Mutations in a minibinder designed against bacterial ribosomal protein bL27

Target, large ribosomal subunit protein bL27: MAHTKAGGSTRNGRDSRGQRLGIKLGDGQFCTAGSIIFRQRGTKIFPGVNAGRGNDDTIYALITGYVKFERRRNRVYASVYPTRVQNSTSAE

Starting binder: DEEELDEEFERFAREVRRKYMRKLRRKGLKRQLRLARRMLRAMRELLEEAKKTGELEQYRKNFKAFKKNLRRILREQLANN

A model of the two together, with the target as the first chain:
Amino acid sequence: MAHTKAGGSTRNGRDSRGQRLGIKLGDGQFCTAGSIIFRQRGTKIFPGVNAGRGNDDTIYALITGYVKFERRRNRVYASVYPTRVQNSTSAE
Amino acid sequence: DEEELDEEFERFAREVRRKYMRKLRRKGLKRQLRLARRMLRAMRELLEEAKKTGELEQYRKNFKAFKKNLRRILREQLANN
Repeated sequence: MAHTKAGGSTRNGRDSRGQRLGIKLGDGQFCTAGSIIFRQRGTKIFPGVNAGRGNDDTIYALITGYVKFERRRNRVYASVYPTRVQNSTSAE
Repeated sequence: DEEELDEEFERFAREVRRKYMRKLRRKGLKRQLRLARRMLRAMRELLEEAKKTGELEQYRKNFKAFKKNLRRILREQLANN
């Protein structure tokens, strides 16, 4: 039987439209606040430092900075850091 | 100047709360509500940091991009849910 039928479930109603899953920003890449880091269904990537997760499990940057993917205890986190310390090492 | 930045931020925060967060609440999109609140708080903290460092022009550019991004995200979430 072909799997071609009218959608009625929540999984079929909205999720597949306009969704292009996967990495949108790579490790070390510059991003602006509100940028999409990773589009996913479910939580393959967790939000780390300065990152958040929306209702569709998309990971967003909360600040402007650089993306870093960090592996911790069987999980991968996407974090955003404003800059590395070396470019802000002016004499205080 | 810093007062103008404060006022512009507050005005945008009110727009987000009135225009988008009310609708998200009615649709039960609690994670998106919390995300929007966290993003506003984080951007507020960046404004305060910019005041301390004097990097107000960089903040202005970041805030402009932030407003565009947040509006886009919230519209997308409301349309998809």

All structures and binding effects described here come from calculation, not experiment.

1. Ala65Met/Phe66Tyr enlarges two neighbors in binder helix 3. Neither has contacts to assign, because the starting design cannot be placed reliably on the target. The variant comes out behind in the prediction. Its placement is also uncertain, and the start remains the running best.

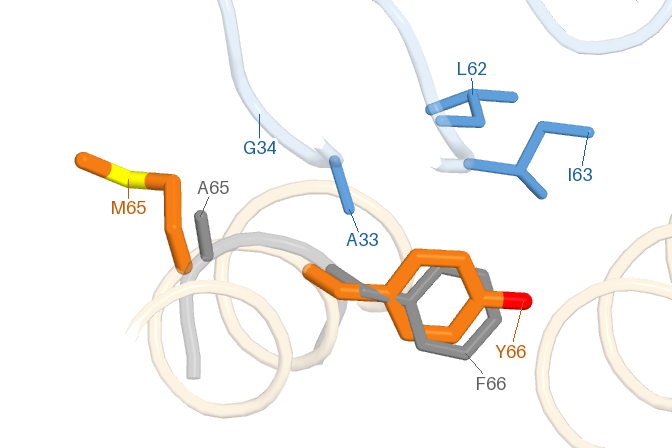
Ala65Met/Phe66Tyr near target Ala33, Gly34, Leu62 and Ile63, with the old binder laid onto the new pose (old side chains gray, new ones orange, target residues blue). Throughout, dashed lines are the polar contacts of just the one model drawn; a bond that most other predictions lack is treated as absent in the text.

2. Gln32Ala/Leu35Phe shortens one helix 2 side chain and makes another aromatic, again with no known partners. The prediction puts it behind the start. No dependable binding mode emerges to explain why.

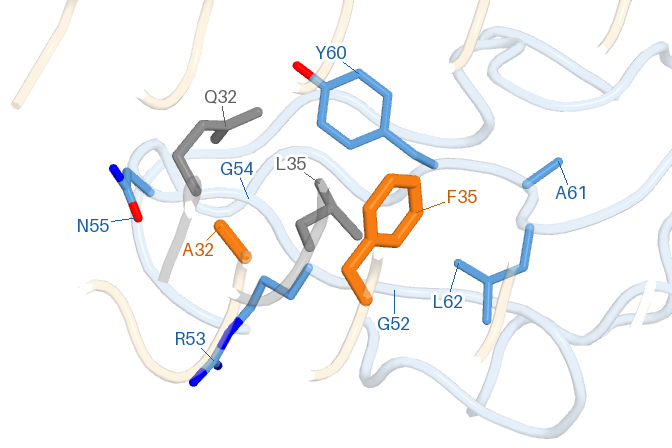
Gln32Ala/Leu35Phe beside target Gly52, Asn55, Tyr60 and Leu62.

3. Leu29Phe/Leu35Ile exchanges two leucines of unknown contacts, one in the loop before helix 2 and one within that helix. This pair also comes out behind in the prediction and is dropped, with its position on the target unresolved.

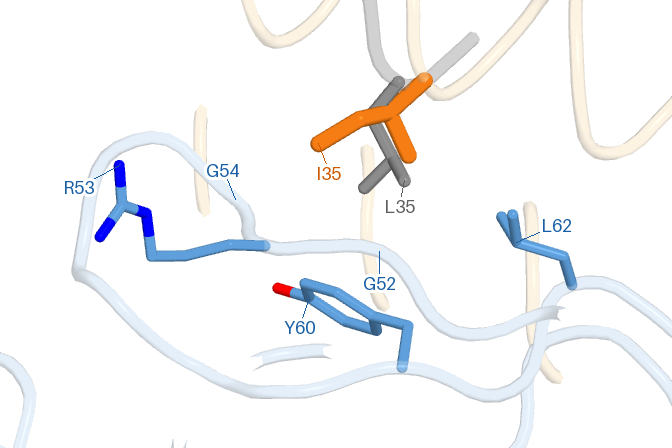
Leu35Ile with target Gly52, Tyr60 and Leu62.

4. Leu29Arg/Glu76Asp puts a charge in the loop and shortens an acidic side chain in helix 3, neither site having an established partner. In the prediction it falls behind the start, which is kept. The docking is too uncertain to suggest a cause.

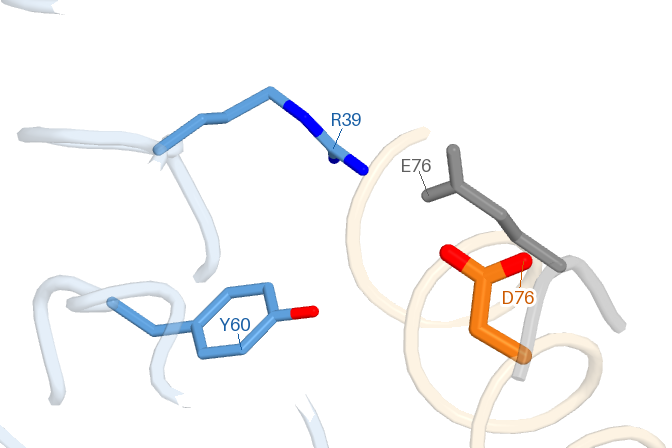
Glu76Asp near target Arg39 and Tyr60.

5. Leu46Met/Asn62Tyr alters helices 2 and 3 at two more residues without assignable contacts. The variant comes out ahead in the prediction and becomes the running best. A defined interface appears, with binder Met46 against target Thr64 and binder Tyr62 against target Phe30 and Thr64. An aromatic ring offers more nonpolar surface than asparagine and may anchor this end, though the two mutations cannot be credited separately.

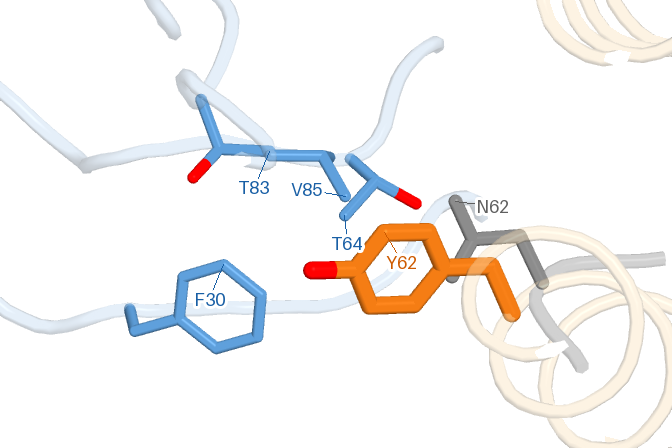
Asn62Tyr with target Phe30, Thr64, Thr83 and Val85.

6. Gln32Ser/Met43Asn changes two helix 2 residues: Gln32 rests against target Asn55, and Met43 grazes target Ala33. It moves ahead in the prediction, and both mutations are carried forward. Ser32 hydrogen-bonds to target Asn55, and Asn43 to the backbone of target Leu62. Short polar side chains probably suit these sites because they turn simple contact into specific bonds.

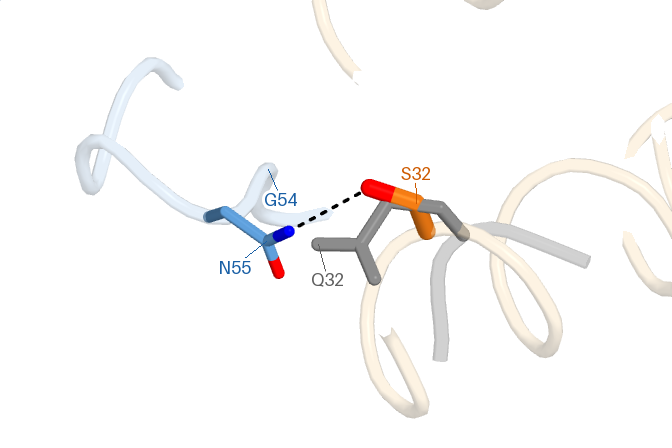
Gln32Ser beside target Gly54 and Asn55.

7. Met39Lys/Ile73Leu replaces Met39 in helix 2, which lies against target Ala33 and Leu62, and Ile73 in helix 3, which covers target Gly34 and Tyr60. The variant comes out far behind in the prediction and is discarded. It no longer docks reliably. Burying a lysine charge on this nonpolar patch is a likely cost, although the altered branching at position 73 may also matter.

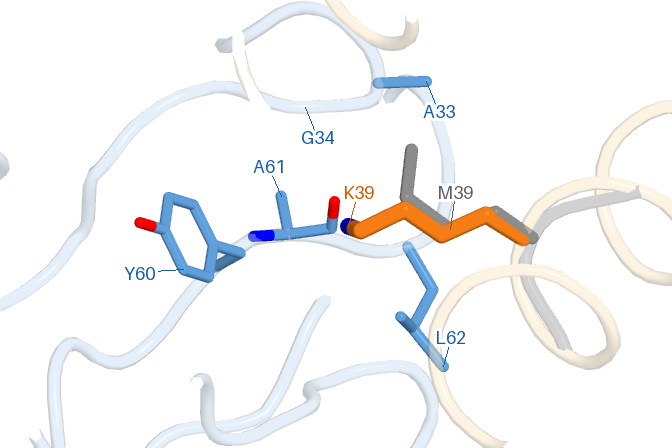
Met39Lys, laid onto the earlier design's pose, with target Ala33, Gly34, Tyr60 and Leu62.

8. Leu29Phe/Ala42Ser concerns two light contacts, loop residue Leu29 with target Asn55 and helix 2 residue Ala42 with target Leu62 and Ile63. The prediction leaves it far behind the running best. The binding mode becomes uncertain, which such marginal contacts do not readily explain. A hydroxyl may be unwelcome beside two aliphatic side chains, or the ring may disturb the loop.

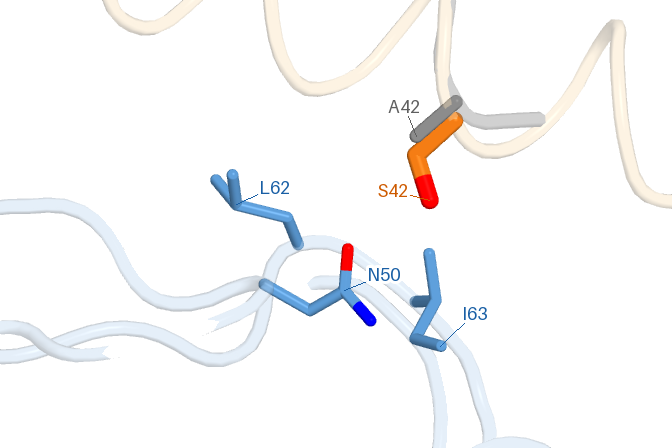
Ala42Ser, laid onto the earlier design's pose, near target Asn50, Leu62 and Ile63.

9. Leu35Lys/Asn43Arg adds two positive charges to helix 2, where Leu35 sits on target Gly52 and Tyr60 and Asn43 bonds to the backbone of target Leu62. This variant lands far behind in the prediction and is not kept. Its placement is no longer dependable. Long charged chains are probably poor substitutes for a nonpolar contact and a short backbone-binding amide.

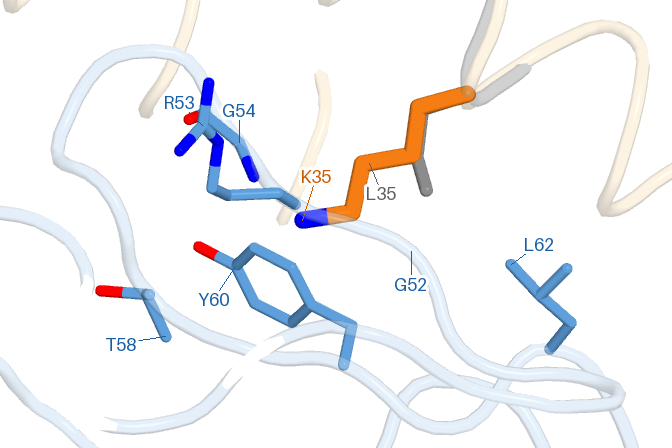
Leu35Lys, laid onto the earlier design's pose, with target Gly52, Arg53, Tyr60 and Leu62.

10. Leu29Arg/Met46Lys replaces Leu29, which brushes target Asn55, and Met46, now resting on target Ile63. It comes out about level in the prediction, so the running best stands. Arg29 meets target Asn55 more fully, while Lys46 finds no lasting partner. Binder Ser32 (through its backbone) and Gln77 gain hydrogen bonds to target Asn55 and Asp56, respectively, but binder Asn43 loses its bond and Tyr62 leaves target Phe30. Gains at one end may offset losses at the other.

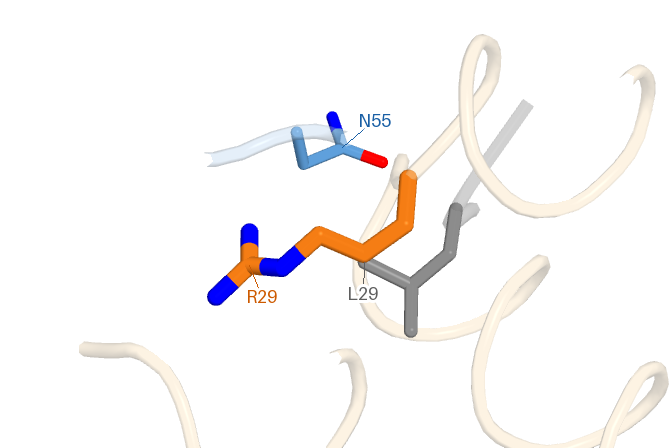
Leu29Arg beside target Asn55.

11. Asp1Ser/Lys68Arg changes the binder's N-terminus and a helix 3 residue, neither in steady contact with the target. The variant comes out ahead in the prediction and is adopted. The new residues also lack stable partners. Elsewhere, the backbone of binder Ser32 bonds to target Asn55 and binder Met39 reaches target Gly34, while binder Glu76 approaches the like charge of target Asp56. Any benefit appears indirect.

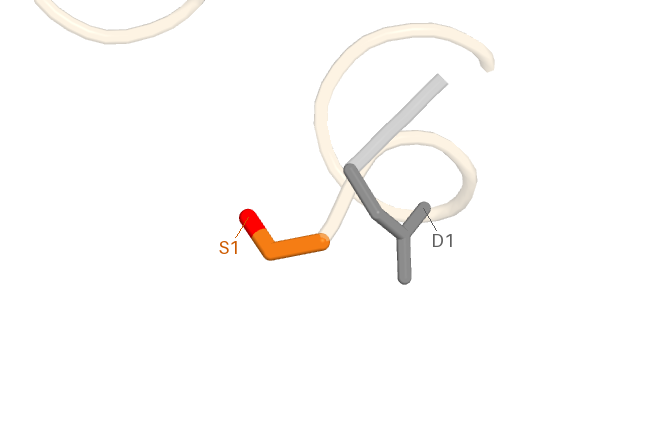
Asp1Ser, with no target residue close enough to be drawn.

12. Leu35Pro/Arg38Trp replaces helix 2 residues that lie against target Gly52 and Tyr60 (Leu35) and target Leu62 (Arg38). In the prediction it comes out behind, and it is set aside. Pro35 only skims target Tyr60 and Leu62, as Trp38 does target Asn50, Leu62 and Ile63. Binder Tyr62 gains target Thr32, but Leu29 and Arg31 lose their contacts with target Asn55 and Arg53, respectively. Proline lacks the amide hydrogen a helix uses and may distort this segment.

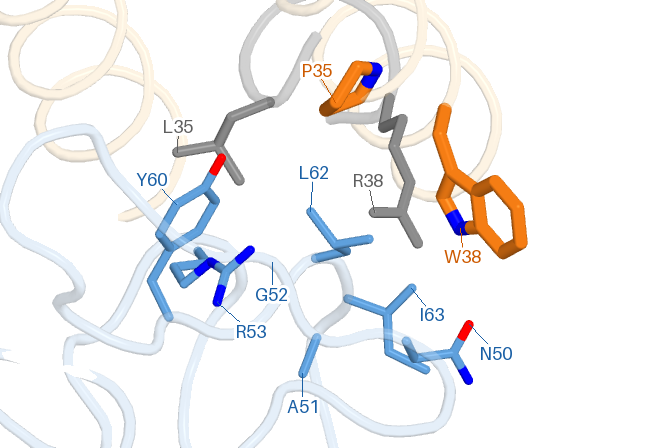
Leu35Pro/Arg38Trp with target Asn50, Gly52, Tyr60, Leu62 and Ile63.

13. Val16Ser/Ser32Asn changes Val16 in helix 1, which has no steady target partner, and Ser32, which bonds to target Asn55 through both side chain and backbone. The prediction has it roughly even with the running best, which is retained. Ser16 stays off the interface. Asn32 keeps both bonds and adds one to the backbone of target Asn55, and binder Met39 reaches target Tyr60. Binder Gln77, however, loses its bonds to target Asn55 and Asp56, perhaps canceling the gain.

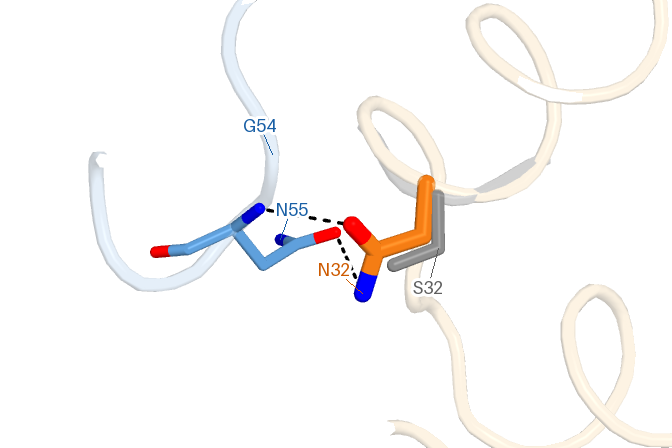
Ser32Asn beside target Gly54 and Asn55, with the old binder laid onto the new pose.

14. Ser32Gly/Asn69Gly removes two side chains. Ser32 bonds to target Asn55, while Asn69 in helix 3 bonds to target Thr32 and the Ala33 backbone and lies against target Gly34. The variant falls behind in the prediction and is dropped. Both glycines make only faint contact. New bonds from binder Arg38 to the target Ala51 backbone and from binder Gln77 to target Asn55 apparently do not compensate, and glycine may also loosen the helices.

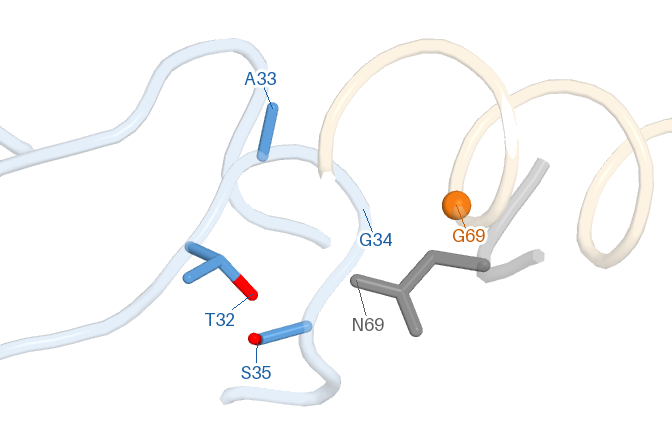
Asn69Gly with target Thr32, Ala33, Gly34 and Ser35.

15. Ser32Gln/Glu76Ile restores the original glutamine in place of the serine bonded to target Asn55, and replaces Glu76, which forms a salt bridge with target Arg39 near target Asp56. It comes out far behind in the prediction and is not retained. Gln32 touches target Asn55 without bonding, Ile76 has no steady partner, and binder Arg31 loses contacts with target Arg53 and Gly54. Losing both polar anchors probably outweighs any relief from repulsion by target Asp56.

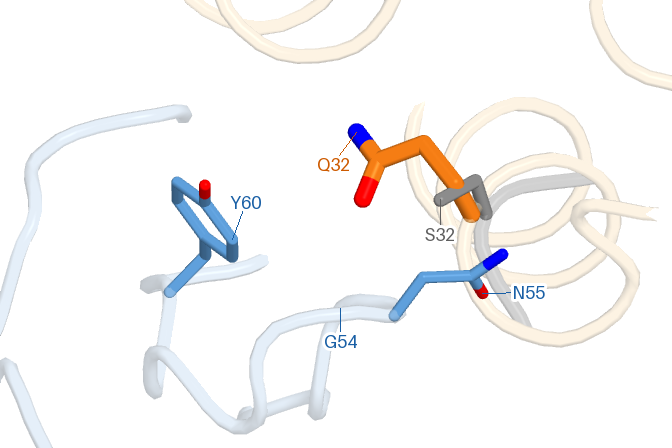
Ser32Gln near target Gly54, Asn55 and Tyr60.

16. Met21Phe/Glu45Ala alters residues in helices 1 and 2 that make no sustained target contact. The prediction puts this variant ahead, and it becomes the running best. Neither new residue engages the target, so contacts do not explain the gain. Alanine's preference for helices or better internal packing by phenylalanine might steady the binder.

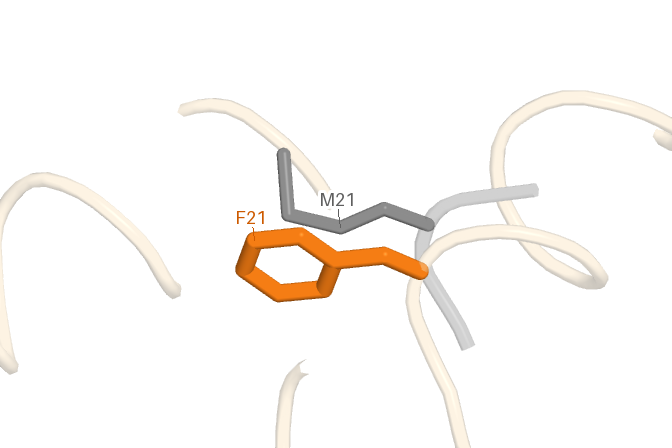
Met21Phe, with no target residue near enough to be shown.

The best design overall carries Asp1Ser/Met21Phe/Gln32Ser/Met43Asn/Glu45Ala/Leu46Met/Asn62Tyr/Lys68Arg. It comes out far ahead of the start in the prediction, with a confidently modelled interface.

Final binder: SEEELDEEFERFAREVRRKYFRKLRRKGLKRSLRLARRMLRANRAMLEEAKKTGELEQYRKYFKAFKRNLRRILREQLANN

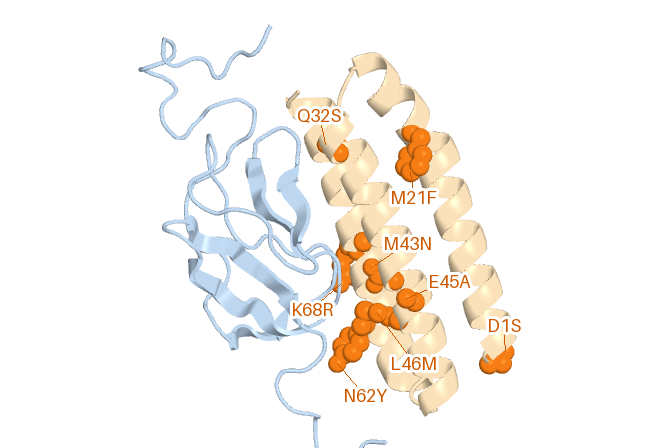
The final complex, with the target pale blue, the binder pale orange and side chains that differ from the start as orange spheres.

Against bL27, the predictions favor two helices presenting a nonpolar surface supported by hydrogen bonds. Binder Leu35, Met39 and Ile73 cover target Gly34, Gly52, Tyr60 and Leu62, and binder Ala65 and Phe66 meet target Thr32 and Ala33. At one end, an aromatic residue at binder position 62 lies against target Phe30 and Thr64, with binder Met46 on target Ile63.

The favored polar residues are a short hydrogen-bonding side chain at binder position 32 (serine or asparagine) for target Asn55, and asparagines at 43 and 69 for the target's Leu62 and Ala33 backbones. Binder Glu76 pairs with target Arg39 and binder Arg31 with target Asp57, while binder Gln77 bonds to target Asn55, Asp56 and Tyr60.

The predictions argue against lysine at binder positions 35 and 39, arginine at 43, proline at 35, glycine at 32 and 69, and losing the acid at 76. Since every variant carries two mutations, each of these single-position preferences remains an inference.